A binder at this site had to cover a β-sheet face where aromatic and aliphatic side chains lay among charged and polar ones. The chemical problem was to bury the greasy surface without stranding polar groups away from water. The target was a bacterial CD-NTase-associated protein 12/Pycsar effector protein TIR domain-containing protein.

Target sequence: MSKCKFYLIRSKKSEEMVDGLQQIALGCENRADAHGFLWIDAENNIRQIQLLFGEIVLEWFAGKGMKCSRTNRDLEVPEGIGYQKGARILHPLEDTTLIESVLEEVRNAEFPPEWSAKILEKF

Starting minibinder, 67 residues: GKPKLTFEQFFDQMYDVAPFRYIPELRRRGEFKDGMLDQVPPMPQEELDELWQQFLDHLGLTLEDAQ

Predicted structure:
């Protein structure tokens, strides 16, 4: 049973503050359909987290808490093109068994050491 | 060793990263609509190549290791 191993992606987007937040992207070294994002304020506090595991989107918002959704990512895209996969729609997820399964994925995942404790305490 | 993702699998991951990195920003502004991500430009090849190198560097691997 292989746990997700997230790592920091450095990009031009992460060098800006937008709406008072810096976005940090997380790639997953061992699962192609997993990735994530952190939004960090100027005081280095996490204000938002978004983690994707397949079609499941787990989010956390400062002041609001956790939200879990399903996305429709599976539209076909012709091979070798830079086009986006079709429209993204987020539908609230109400399946508590599936939500708990995703939470277990998060709790077993490895995150970059500089953020790991702060991420894990939200879930 | 070899990376756990092929370049093709890595490309698929980054292909999702490009549009998803804008969703929460647009939602905070009240500007997100279904289908809007079709308008996000594709990731330029230069950016994709840079991210692939970052991935390999993270793993301590070379381009030859990934062949």
């Amino acid at each position: 049973m292989s746990k997700c191993k997230f790592y920091l992606i450095r990009s031009k987007k992460s060098e800006e503050m937008v709406d008072g937040l810096q976005q940090i992207a997380l790639g997953c070294e061992n699962r192609a359909d997993a990735h994530g994002f952190l939004w960090i304020d100027a005081e280095n506090n996490i204000r938002q987290i978004q983690l994707l595991f397949g079609e499941i989107v787990l989010e956390w918002f400062a002041g609001k808490g956790m939200k879990c959704s399903r996305t429709n990512r599976d539209l076909e895209v012709p091979e070798g093109i830079g086009y986006q996969k079709g429209a993204r729609i987020l539908h609230p997820l109400e399946d508590t068994t599936l939500i708990e399964s995703v939470l277990e994925e998060v709790r077993n995942a490895e995150f970059p050491p500089e953020w790991s404790a702060k991420i894990l305490e939200k879930f | 060793g070899k990376p756990k993702l092929t370049f093709e699998q890595f490309f698929d991951q980054m292909y999702d990263v490009a549009p998803f990195r804008y969703i929460p920003e647009l939602r905070r502004r009240g500007e997100f609509k279904d289908g809007m991500l079709d308008q996000v430009p594709p990731m330029p090849q230069e950016e994709l190549d840079e991210l692939w190198q970052q991935f390999l560097d993270h793993l301590g691997l070379t381009l030859e290791d990934a062949q």

Every structure and outcome here was computed, and binding was never measured. Each step altered the parent, the best design so far, and its replacements were carried forward only where stated.

## Step 1: L5W/D34W

Two binder loop residues became tryptophan: L5, which lay against target residues E29 through A32, and D34, which touched target I89. Predicted affinity was lower. The variant could not be placed reliably, so crowding by either large ring remained only a guess.

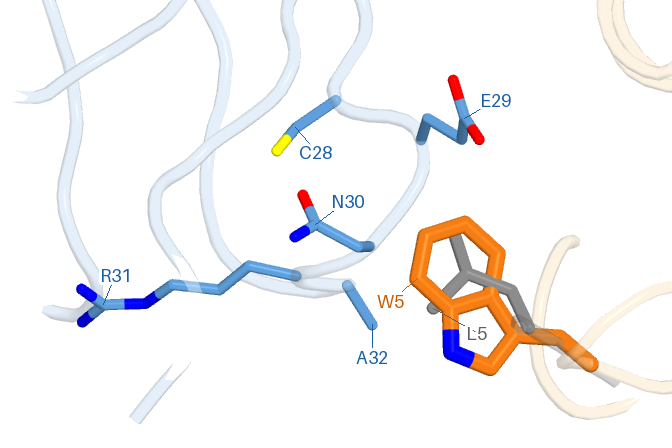
L5W beside target C28 through A32, with the old side chain gray, the new one orange and target residues blue. Here and below, any dashes link polar atoms that lie close in one sampled model; a bond that most other predictions lack is treated as absent in the text.

## Step 2: F10V/D12Q

In the binder's first helix, F10 grazed target Y7, while D12 had no lasting partner. Replacing both weakened the modelled interaction and left the binding geometry uncertain. Valine's low helix propensity may have unsettled the fold.

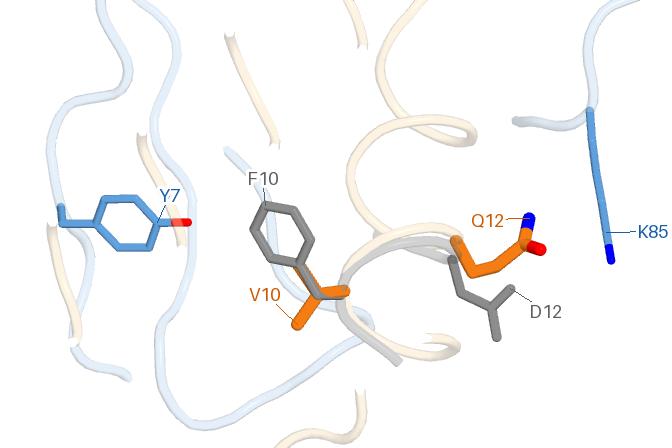
F10V/D12Q with target Y7 and K85.

## Step 3: K4R/F20L

Binder loop residue K4 rested on target N30, and F20, in the first helix, sat among target F37, L52, T71 and R88. The replacements brought a predicted loss. No dependable complex emerged, though leucine plausibly filled less of the space that the ring had occupied.

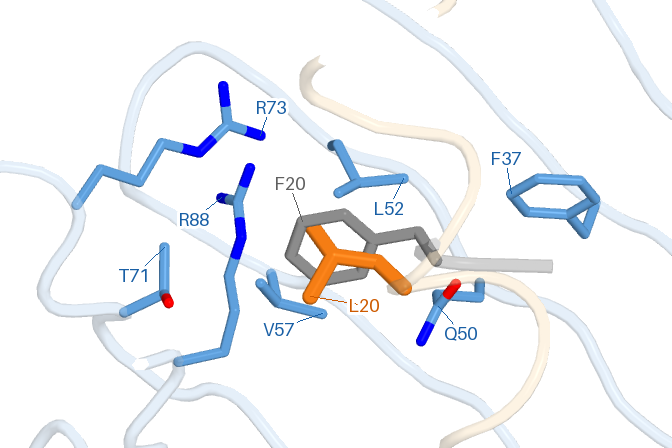
F20L among target F37, L52, T71 and R88.

## Step 4: P24N

Binder P24, within the first helix, leaned on target W39. Asparagine was predicted to improve binding, and this variant became the parent. N24 kept the W39 contact and added a hydrogen bond to target Q50. That bond, and perhaps the backbone NH that proline lacks, apparently outweighed the loss of binder R21's backbone bond to target Q23 and binder R28's salt bridge to target D19.

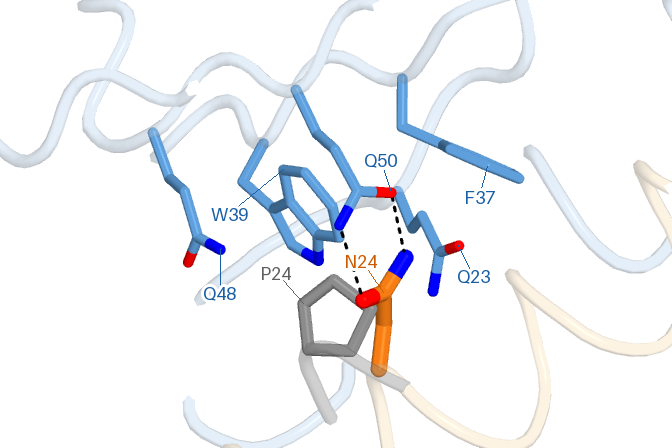
P24N near target W39 and Q50.

## Step 5: L5I/Q54E

Binder L5 lay along target E29 through A32, while Q54, in the second helix, hydrogen-bonded to the backbone of target R10. With both replaced, the modelled interaction got weaker. E54 preserved the bond, but I5 no longer reached target E29. Either the altered branching or the added charge could have been responsible.

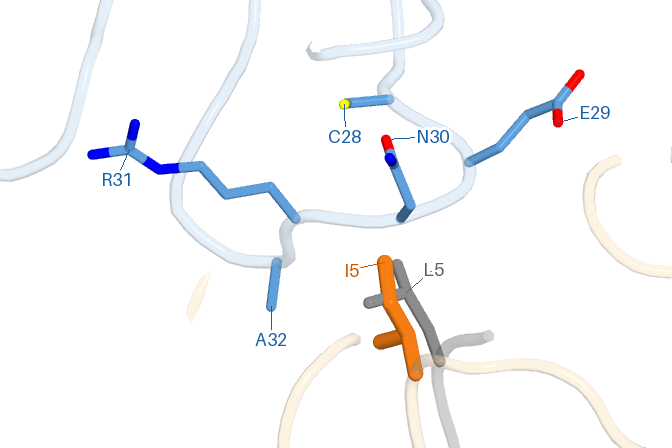
L5I alongside target C28 through A32.

## Step 6: R21L/R27S

This step replaced two arginines in the binder's first helix. R21 touched target K13 and F37, while R27 paired with target E59 and contacted target L90. Predicted affinity was far lower. L21 only brushed the target, S27 had no stable contact, and binder D16 and F20 both let go of target R88. The shorter side chains probably lacked reach, although their effects could not be separated.

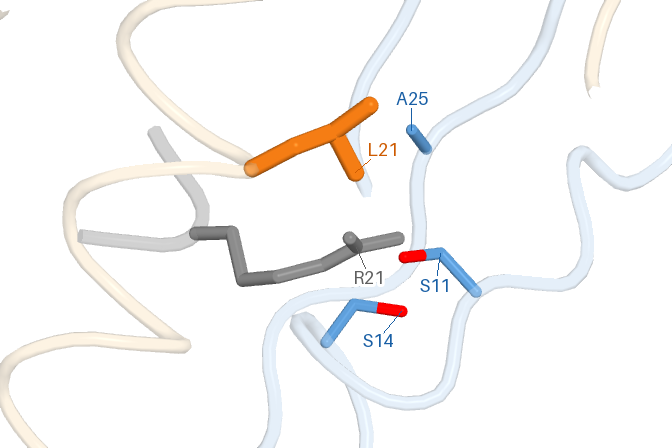
R21L near target S11, S14 and A25, with the old binder overlaid on the new pose.

## Step 7: K4R/F20I

Binder K4, on target N30, again became arginine, while F20, then against target F37, L52 and R88, became isoleucine. The pair was predicted to impair binding. R4 retained its contact, but I20 reached only target H35 and F37. Both aliphatic replacements thus suggested a preference for the broad ring, with the caveat that K4R accompanied each.

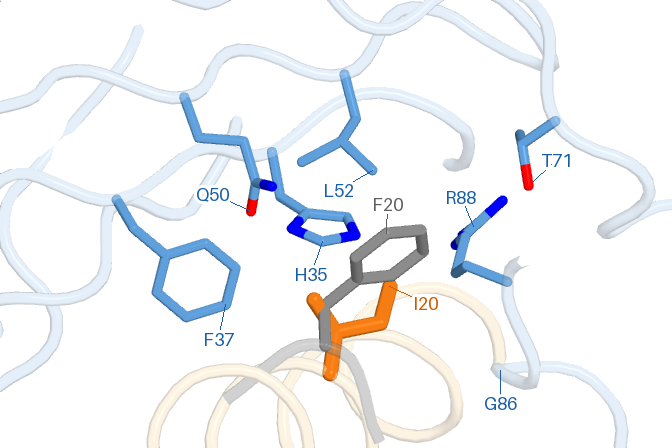
F20I among target H35, F37, L52 and R88.

## Step 8: D16Y/R27H

In the first helix, binder D16 formed salt bridges with target R73 and R88, as binder R27 did with target E59. Replacing them gave a predicted loss. Y16 lay against target R73, K85 and G86, and H27 found no steady partner. The new packing seemingly could not repay the missing charge pairs.

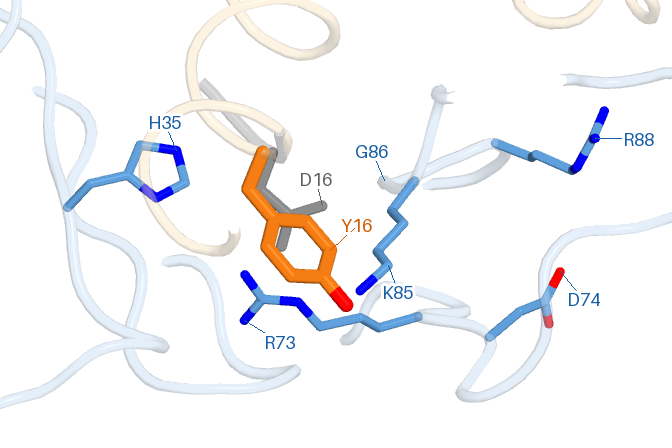
D16Y with target R73, K85, G86 and R88.

## Step 9: P19T/F55Y

Binder P19, in the first helix, had no persistent contact, and F55, in the second, touched target Y7 and E29. The modelled interaction got much stronger, and both replacements entered the parent. T19 met target R88, while Y55 added a hydrogen bond to the backbone of target E29, presumably through its hydroxyl. Binder R28 also regained its salt bridge to target D19. A more regular helix and the extra bond may both have contributed.

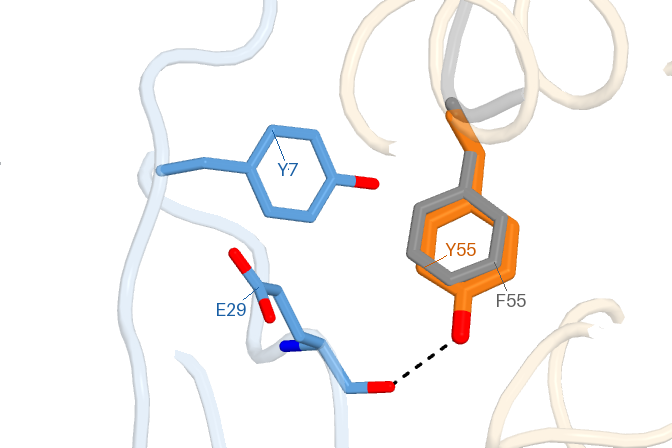
F55Y beside target Y7 and E29.

## Step 10: G35S/H58K

Binder loop residue G35 shared a backbone hydrogen bond with target R88. H58, in the second helix, touched target Y7 and hydrogen-bonded to target E29. Predicted affinity fell with the replacements. K58 formed a salt bridge with E29, but S35 disengaged, and binder D34 lost its bonds to target L90 and H91. The loop may have needed glycine's conformational freedom.

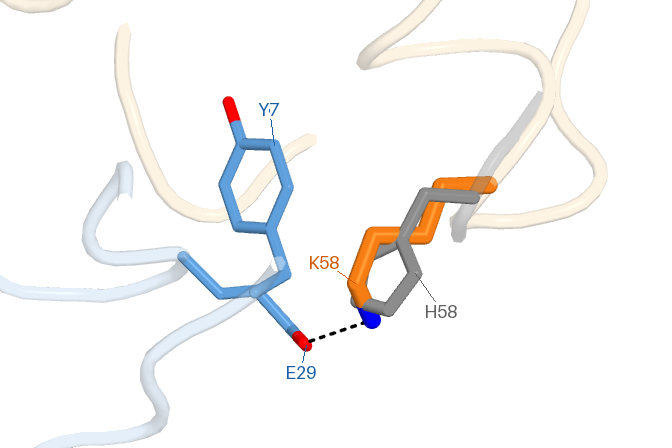
H58K with target Y7 and E29.

## Step 11: K4G/R27H

Binder K4 contacted target N30, and binder R27 bridged to target E59, each also lying near a target lysine. The replacements were predicted to impair binding. G4 made only a glancing contact, H27 again held nothing, and the binder loop loosened around target L90. Any relief from like-charge repulsion appeared too small to compensate.

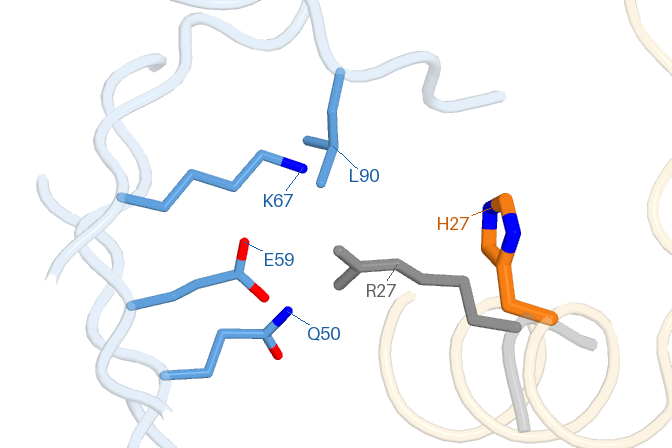
R27H near target E59, K67 and L90.

## Step 12: E47D

Binder E47, in the second helix and without a regular target partner, was shortened by one methylene. Predicted affinity was essentially unchanged, and the parent stayed. D47 likewise made no steady contact and kept the charge, which probably explained the tolerance.

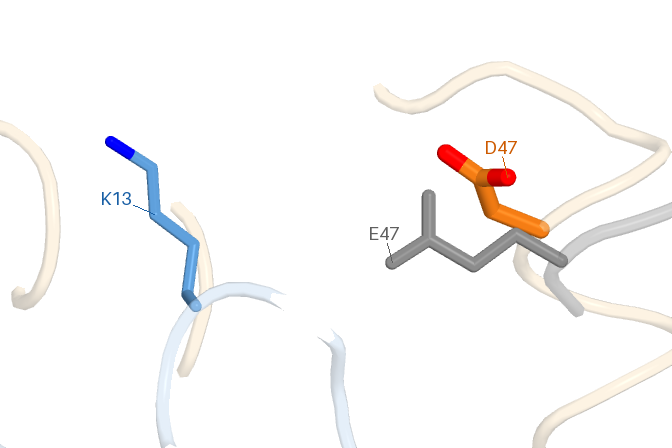
E47D with target K13.

## Step 13: E8Q

Binder E8, in the first helix and also lacking a stable contact, became its neutral amide. The result was a predicted loss. Q8 engaged the target no more than E8 had, so the contacts offered no explanation.

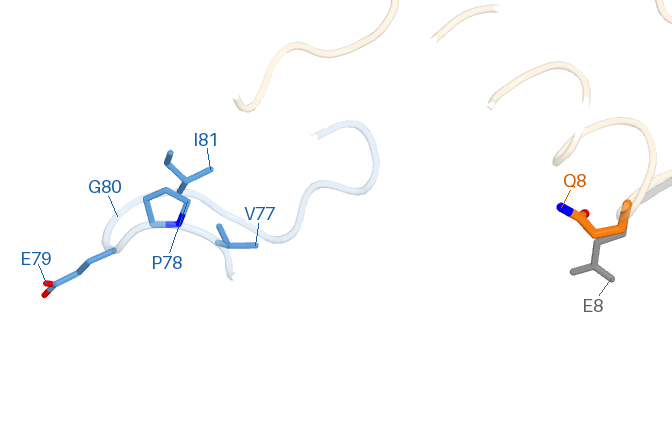
E8Q with target V77 through I81.

## Step 14: N24P/M36D

Binder N24, which touched target W39 and bonded to target Q50, reverted to proline. Loop residue M36, which skimmed target G86 and A87, became aspartate. The modelled interaction got much weaker. P24 kept W39 but lost Q50, D36 had no lasting contact, and binder F20 slipped off target F37. This agreed with the preference for asparagine in step 4, though M36D may have deepened the loss.

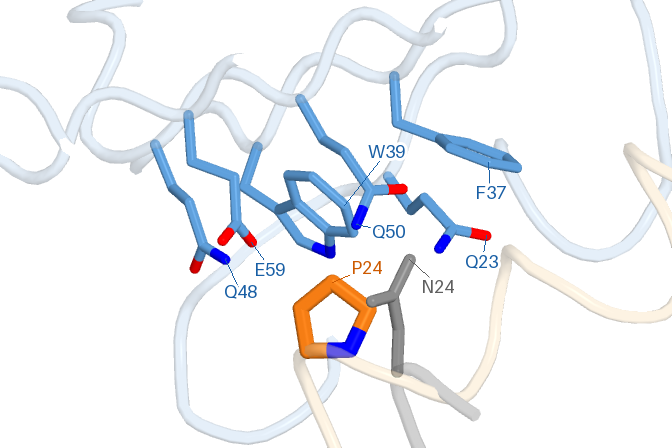
N24P near target F37, W39 and Q50.

## Step 15: R21W/L37W

Tryptophan replaced binder R21, against target K13 and F37, and loop residue L37, against target A87. Predicted affinity stayed about level, and neither replacement was kept. W21 additionally reached target Q23 and A25, and W37 spread onto target V77, P78 and G86. The wider packing may have carried offsetting costs, or the two effects may have cancelled.

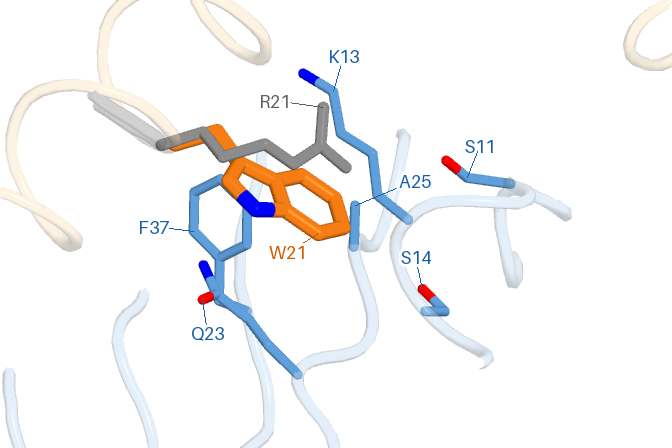
R21W among target K13, Q23, A25 and F37.

## Step 16: F11D/D38V

Neither binder F11, in the first helix, nor D38, in the loop, had a steady target contact. Replacing them produced a predicted gain, and both were kept. D11 remained unengaged, whereas V38 formed a backbone-to-backbone hydrogen bond with target R88, and binder F20 gained target H35 and L90. Valine's preference for extended conformations may have suited this pairing, but a contribution from F11D could not be excluded.

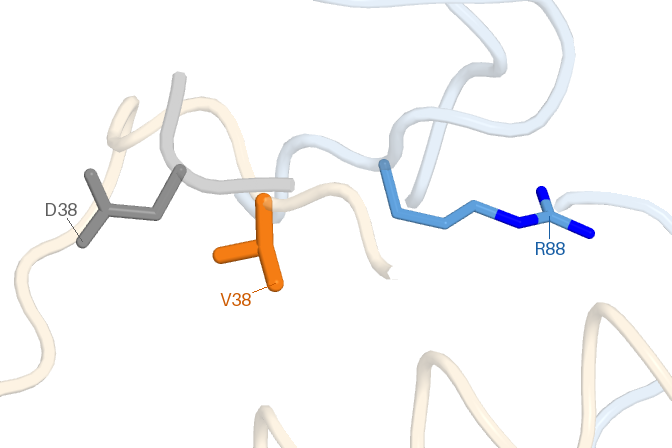
D38V beside target R88, with the old binder overlaid on the new pose.

## What the predictions favored

The best design carried F11D/P19T/P24N/D38V/F55Y, and its predicted affinity was far higher than that of the start.

Final sequence: GKPKLTFEQFDDQMYDVATFRYINELRRRGEFKDGMLVQVPPMPQEELDELWQQYLDHLGLTLEDAQ

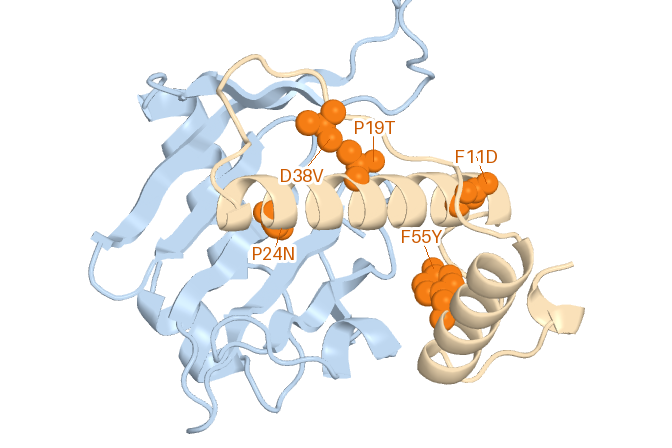
The final complex, with the target pale blue, the binder pale orange and side chains that differ from the start as orange spheres.

The predictions favored a first helix that set an aromatic ring at binder position 20 against target F37, L52 and R88, surrounded by matched polar groups. These were an acid at 16 for target R88, asparagine at 24 for target Q50, and arginines at 27 and 28 for target E59 and D19.

Elsewhere in the binder, the preferred arrangement had leucine at 5 along target E29 through A32, with tyrosine at 55 and histidine at 58 hydrogen-bonding to target E29. Glycine at 35 and valine at 38 paired the binder loop with the backbone of target L90 and R88.

The models argued against proline at binder positions 19 and 24, aliphatic residues at 20, shorter neutral residues at 27 and glutamine at 8. Added tryptophan bulk brought no predicted gain. Of these preferences, only those at 8 and 24 were isolated by single replacements; the rest were inferred from paired replacements or modelled contacts.